The target is single-stranded DNA-binding protein from Paeniclostridium sordellii: MNLIILIGRISNEFNLKYLPGTGTPVGEFDIAVNRKSTSKENQKTDFFTIQIWGKYAEVLSEKLTKGRLVSVKGYVQIDKWKDENNNTYSKFKVISKDVKSLDYISSN

The starting design is a 78-residue helical minibinder: SREEREDRRGLEEFLKMVSNPEQLREVFRGFLARMAGSPALLRFLYEQARRVRDEGPPEYRAVAEEALREVERALAAQ

Computed backbone of the complex, before any changes:
């Protein structure tokens, strides 16, 4: 089982791109997730890049703005690459098909 | 040219976003079609596919090898 659930605030503008040829949309955005802390002085924030492939990325790009509180359900993928010294390094990605705004107030 | 620099950057950006072999195949095929009119861009695509074959995750190797063959055919066709 590979499942990740994150609740955090969108920290940048939604980045939407289109693949040449097929026109497949691909979207990325970061969320800020605060770590639990016993004091304000030790509050720490982790940033996760969320990636979405397909038409859902277009839908989200129109609805999600910086500062929105969202829940993200997806999975983690770790890709292993080699650097110029033939050492292995890892790239961490969160792939999602389920992003929900938790800010339900939709006023004009 | 400016258009060629944008095409190179676009390929690099999408390769960073790929998360499975089917997405990788879609990226390589889309850029092959876009780059087919430029030998310089085709050589750049070849080098990127070679890096994926040699430096990337093993599950991408078969798709990268297919892309290398397709680019070689496009270069030979001129």
């Amino acid at each position: 089982m590979n499942l990740i659930i994150l609740i955090g605030r969108i920290s940048n503008e939604f980045n939407l791109k289109y693949l040449p040829g097929t026109g497949t949309p691909v979207g990325e955005f970061d969320i800020a997730v605060n770590r639990k802390s016993t004091s304000k002085e030790n509050q720490k924030t982790d940033f996760f890049t969320i990636q979405i492939w397909g038409k859902y990325a277009e839908v989200l790009s129109e609805k999600l703005t910086k500062g929105r509180l969202v829940s993200v359900k997806g999975y983690v993928q770790i890709d292993k690459w080699k650097d110029e010294n033939n050492n292995t390094y890892s790239k961490f990605k969160v792939i999602s098909k389920d992003v929900k705004s938790l800010d339900y107030i939709s006023s004009n | 040219s400016r258009e060629e620099r944008e095409d190179r950057r676009g390929l690099e950006e999408f390769l960073k976003m790929v998360s499975n072999p089917e997405q990788l195949r879609e990226v390589f095929r889309g850029f092959l079609a876009r780059m087919a009119g430029s030998p310089a861009l085709l050589r750049f695509l070849y080098e990127q596919a070679r890096r994926v074959r040699d430096e990337g995750p093993p599950e991408y190797r078969a798709v990268a090898e297919e892309a290398l063959r397709e680019v070689e055919r496009a270069l030979a066709a001129q």

The site is a surface of target strands bearing Leu19, Val26, Glu28, Gln51, Trp53, Trp81 and Lys93, together with a loop carrying Pro20 and Thr22. All structures and outcomes here come from computation, not from experiment. Replacements are always in the binder, and each round starts from the running best.

Round 1 makes Gln23Asn and Glu26Lys in helix 2. Gln23 rests on the target's Trp53, while Glu26 lies against its Leu19 and hydrogen-bonds to its Thr22 and Thr24. The variant's predicted affinity comes out far behind the starting design's. No reliable bound arrangement emerges, possibly because lysine cannot accept hydrogen bonds from the threonines, though Asn23 may share the blame.

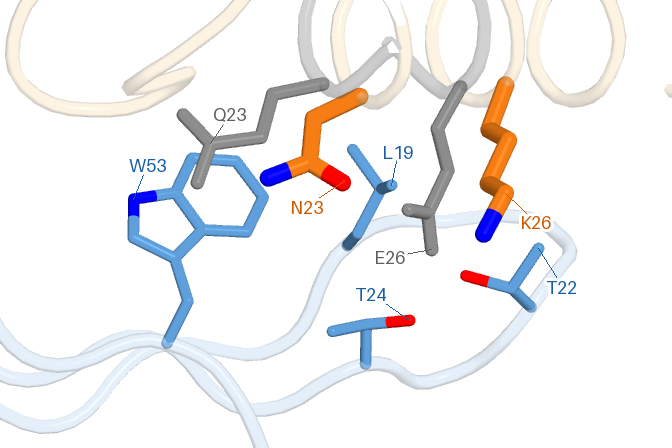
Gln23Asn and Glu26Lys near target Leu19, Thr22, Thr24 and Trp53, with old side chains gray, new ones orange and target residues blue. Here and below, any dashes link polar atoms that lie close in one sampled model; the text goes by what most predictions agree on, which may be fewer bonds.

Round 2 tries Val18Asp in the loop after helix 1, where the valine's backbone hydrogen-bonds to target Lys93. After this replacement, the binder likely binds much more loosely. The model cannot place it with confidence; a charge may be costly in a spot that suits a nonpolar side chain.

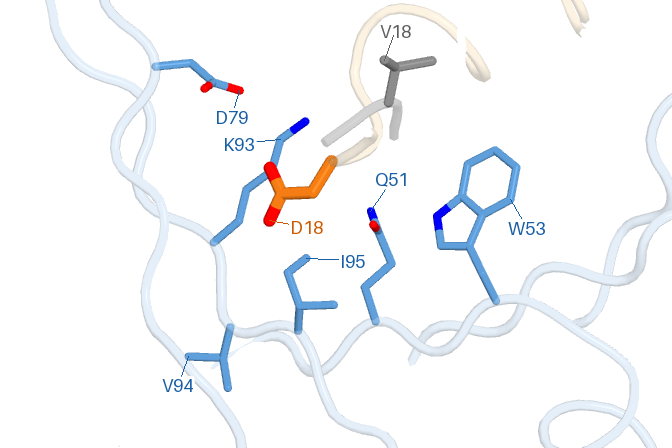
Val18Asp near target Trp53, Asp79, Lys93 and Ile95.

Round 3 pairs Phe31Tyr with Glu55Gln. Phe31, in helix 2, touches target Leu19 and Pro20, and Glu55, in helix 3, makes a backbone-to-backbone hydrogen bond with target Lys82. The binder is predicted to end up binding better, and both replacements carry forward. Tyr31 stays on Pro20, Gln55 keeps its bond and adds packing against Lys82, and binder Arg51 reaches target Trp81. This round cannot separate the two contributions.

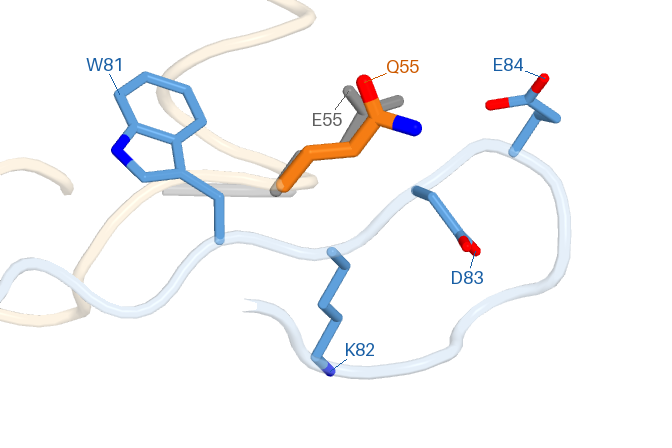
Glu55Gln beside target Trp81, Lys82, Asp83 and Glu84.

Round 4 combines Gly10Arg and Lys16Arg in helix 1 with Arg34Leu in helix 2. Gly10 has no lasting target contact, Lys16 bonds through its backbone to target Lys93, and Arg34 leans on target Pro20. The binder is expected to bind more tightly, so all three stay. Arg16 adds a salt bridge to target Glu28, Leu34 gives Pro20 a nonpolar neighbor, and Arg10 finds no steady partner. Either the bridge or the leucine could plausibly help, but neither is tested alone.

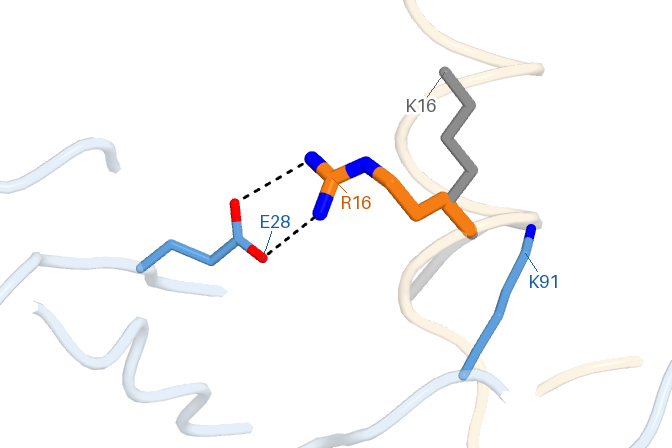
Lys16Arg with target Glu28 and Lys91.

Round 5 makes Glu13Tyr in helix 1, where the glutamate forms a salt bridge with target Lys17. The variant's computed affinity comes out ahead, making it the running best. Tyr13 lies against target Lys17 and Glu28 and hydrogen-bonds to the latter. Broad ring contact plus a hydroxyl bond apparently outweighs losing both this salt bridge and the one from binder Arg16.

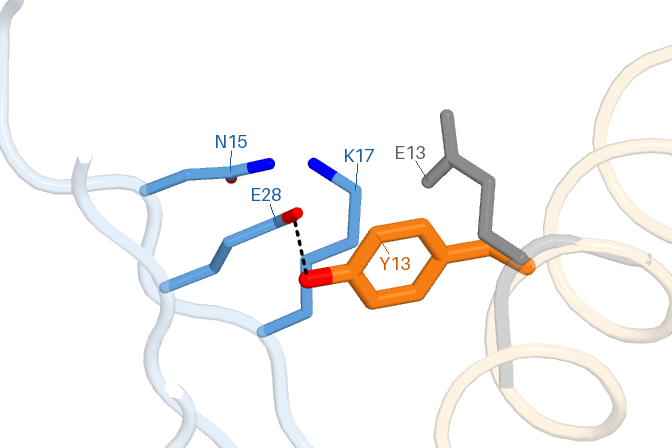
Glu13Tyr among target Asn15, Lys17 and Glu28.

Round 6 tries Tyr31Val, at the ring that rests on target Pro20. The binder likely binds far more loosely. Valine only grazes the proline, and new contact there from binder Phe14 does not make up for it. Aromatic rings stack well on proline, and valine is probably too short to substitute.

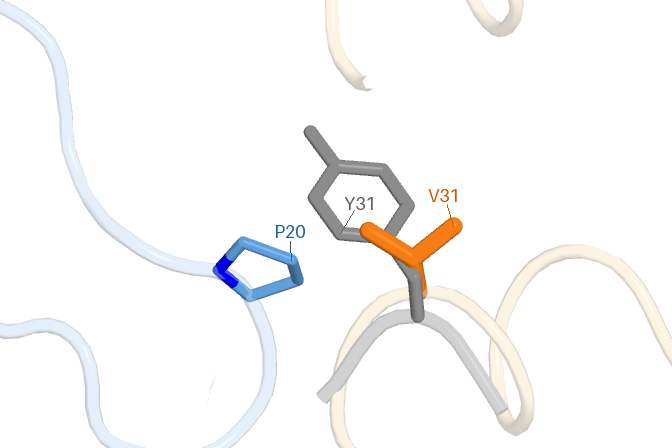
Tyr31Val next to target Pro20.

Round 7 joins Phe14Trp to Glu26Lys. Phe14, in helix 1, nestles among target Lys17, Tyr18, Leu19 and Val26, and Glu26 bonds to the two target threonines. In the prediction, the binder ends up binding far worse. Its placement is uncertain. Tryptophan may be too bulky, but Lys26, also present in round 1, could account for the loss.

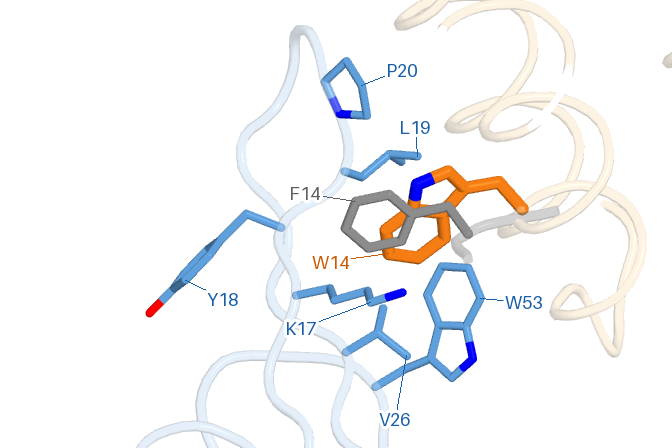
Phe14Trp among target Lys17, Tyr18, Leu19 and Val26.

Round 8 makes Phe14Leu, Gly30Arg and Leu34Glu. Phe14 fills the patch by target Leu19 and Val26, while in helix 2 Gly30 brushes target Pro20 and Leu34 sits against it. The binder is expected to bind much less tightly. No dependable complex forms in the model. Losing a ring and putting charges beside the proline are both plausible causes.

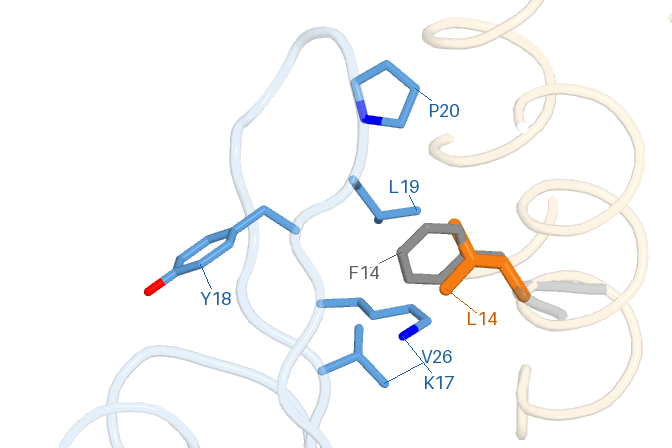
Phe14Leu among target Lys17, Tyr18, Leu19 and Val26.

Round 9 brings Gln23Phe, Gln55His and Gly56His. Gln23 touches target Trp53, Gln55 bonds to the backbone of target Lys82 and Asp83, and Gly56, in the following loop, skims target Lys80 and Trp81. Set against the running best, the predicted affinity falls far behind. With no trustworthy pose, the cause is unclear, although the new rings may crowd the interface.

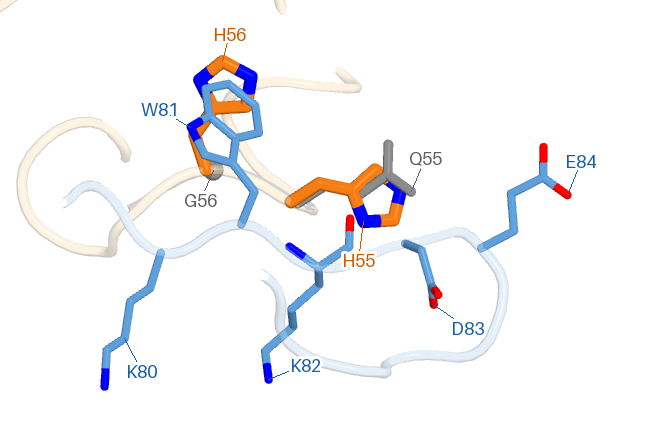
Gln55His and Gly56His by target Lys80, Trp81, Lys82 and Asp83.

Round 10 combines Arg16Phe, Met17His and Tyr31Ala. Arg16 holds the backbone bond to target Lys93, and Tyr31 covers target Pro20. Met17, in helix 1, spans target Val26, Glu28 and Gln51, with backbone bonds to Gln51 and Trp53. Afterward, the binder likely binds much more loosely. Phe16 gains contact with target Lys91, and His17 bonds to Glu28 but leaves Val26 and Trp53. Ala31 loses Pro20, which, judging by round 6, may suffice to explain the drop.

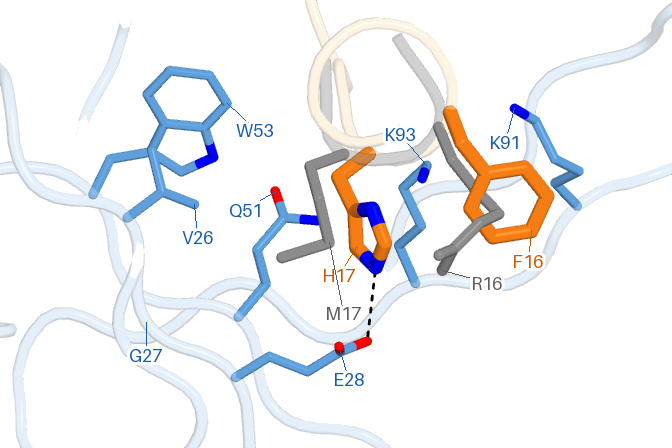
Arg16Phe and Met17His near target Val26, Glu28, Gln51, Lys91 and Lys93.

Round 11 tries Gln55Glu, restoring the original residue where glutamine contacts target Lys82 and Asp83. The binder is predicted to bind about as well as before, and the running best keeps Gln55. Glu55 retains only the backbone bond to Lys82. The extra contacts thus seem to matter little, which hints that Tyr31 drove the gain in round 3.

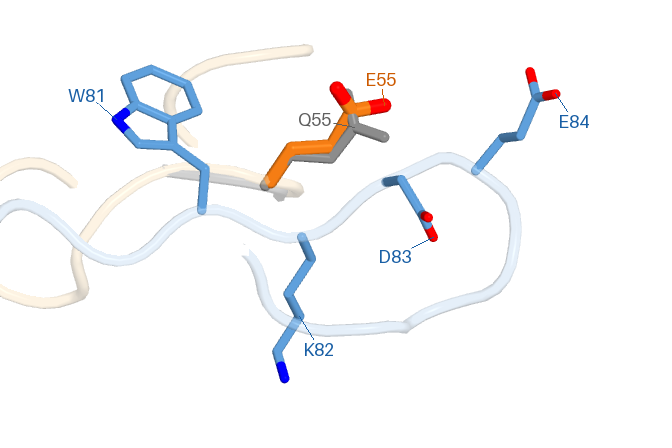
Gln55Glu beside target Trp81, Lys82, Asp83 and Glu84.

Round 12 makes Val27His and Arg51Tyr. Val27, in helix 2, meets target Leu19, and Arg51, in helix 3, now only grazes target Trp81. The binder is expected to bind far less tightly. The model settles on no convincing arrangement. A larger, polar histidine may fit poorly against the leucine, though Tyr51 cannot be ruled out.

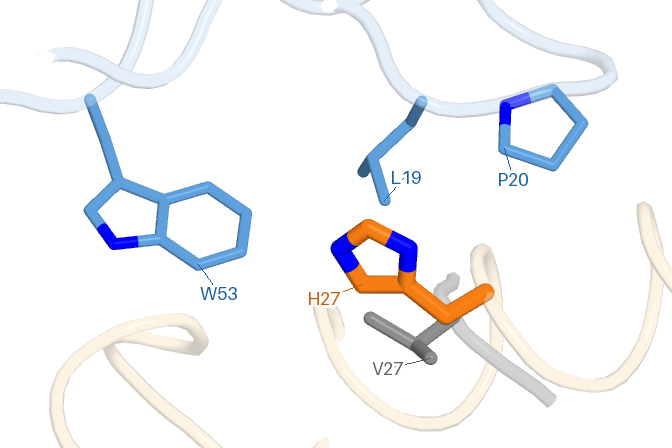
Val27His near target Leu19, Pro20 and Trp53.

Round 13 combines Arg16His, Gln23Asn and Glu26Gln, at residues touching the target's Lys93, Trp53 and threonine pair, respectively. The computed affinity comes out far behind the running best. His16 and Asn23 keep those contacts, but Gln26 loses the threonine bonds, and binder Ser19 loses its bond to target Gln51. The carboxylate at position 26 may be needed to hold the target's loop.

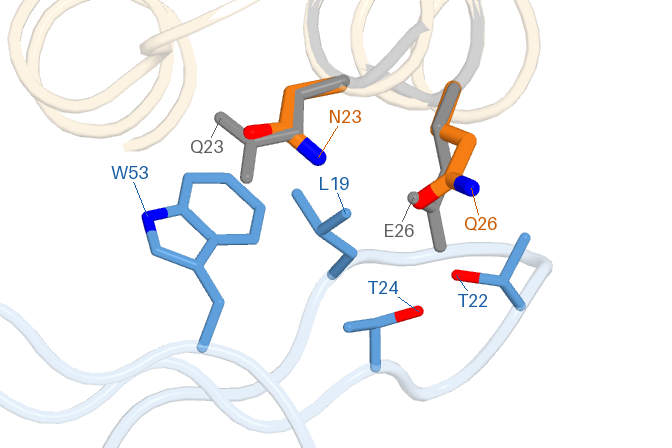
Gln23Asn and Glu26Gln near target Leu19, Thr22, Thr24 and Trp53.

Round 14 pairs Val27Tyr with Tyr31Ile, where the old residues touch target Leu19 and Pro20, respectively. The binder likely binds far more loosely. No well-defined pose results. Crowding at position 27 and removal of the ring at 31 could each contribute.

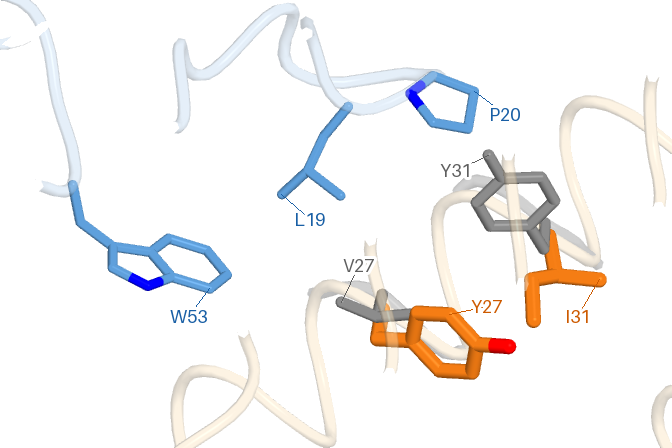
Val27Tyr and Tyr31Ile near target Leu19, Pro20 and Trp53.

Round 15 makes Gln23Met and Arg51Asp. Gln23 lies on target Trp53, and Arg51 lightly touches target Trp81. The binder is predicted to end up binding much worse. Met23 still reaches Trp53, but Asp51 has no stable contact. Binder Ser19 loses its bond to target Gln51 and binder Val27 leaves target Leu19, suggesting a shift in how the binder sits.

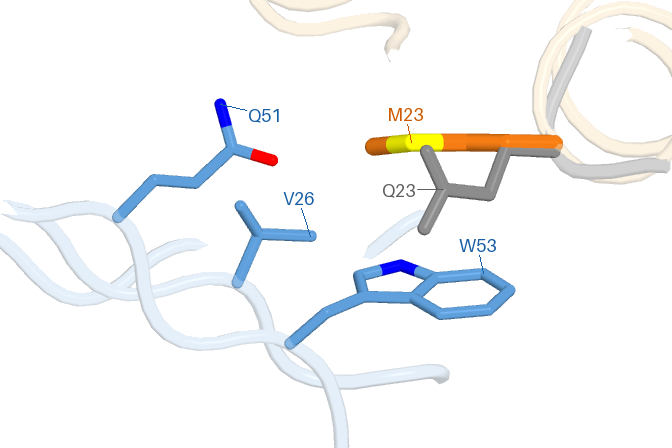
Gln23Met near target Val26, Gln51 and Trp53.

Round 16 tries Phe14Met and Gln23Glu, at the residues resting on the target's Leu19–Val26 patch and Trp53. The binder is expected to bind less tightly. Both new side chains keep their partners, so their own contacts do not explain the decline. The bond from binder Ser19 to target Gln51 disappears again, as with Asn23 and Met23, so Gln23 may help support it.

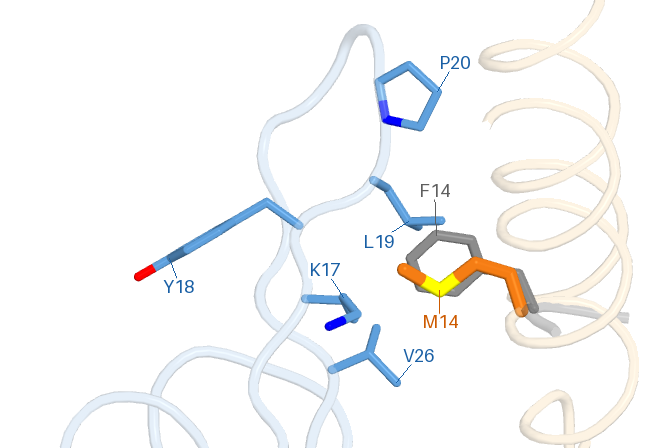
Phe14Met among target Lys17, Tyr18, Leu19 and Val26.

Round 17 makes Tyr13Lys, where the tyrosine lies on target Lys17 and Glu28 and bonds to the latter. The variant's predicted affinity comes out behind. Lys13 forms a salt bridge with Glu28 but gives up the ring's packing. As with the original glutamate, a charge pair seems worth less here than tyrosine.

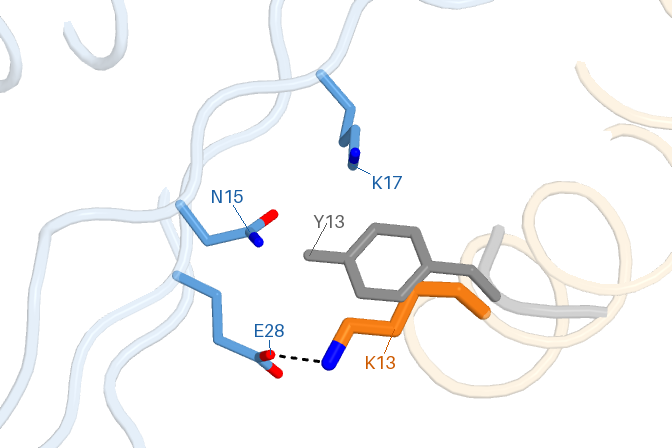
Tyr13Lys among target Asn15, Lys17 and Glu28.

The best design overall comes from round 5 and is predicted, with a confidently modelled interface, to bind far better than the start. It carries Gly10Arg, Glu13Tyr, Lys16Arg, Phe31Tyr, Arg34Leu and Glu55Gln: SREEREDRRRLEYFLRMVSNPEQLREVFRGYLALMAGSPALLRFLYEQARRVRDQGPPEYRAVAEEALREVERALAAQ

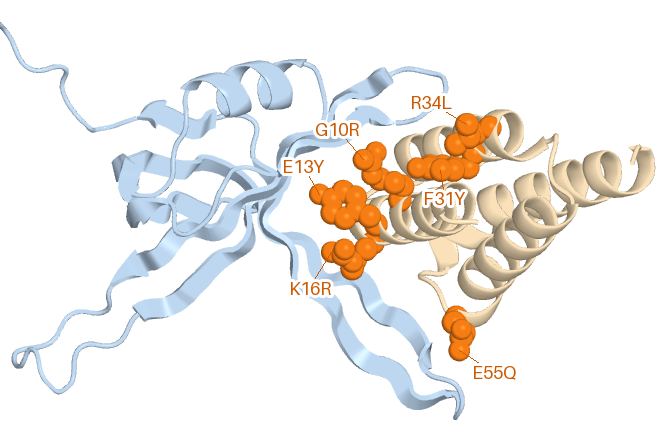
The whole final complex, with the target pale blue, the binder pale orange and side chains that differ from the start as orange spheres.

The predictions favor a binder with aromatic rings on this target's exposed surface. The clearest cases are tyrosine at 13, across target Lys17 and Glu28, and a ring at 31, on target Pro20. They also favor keeping Phe14, Met17 and a compact Val27 on the target's Leu19–Val26 patch, Gln23 on its Trp53 and Glu26 at its threonines, although these were only changed alongside other positions. Backbone bonds from binder residues 16 to 19 and 55 tie the binder to the target's strands, and position 55 accepts glutamine or glutamate. The predictions argue against aspartate at 18, a small side chain at 31 and trading Tyr13 for a salt bridge, and less firmly against bulk at 27 or losing the carboxylate at 26.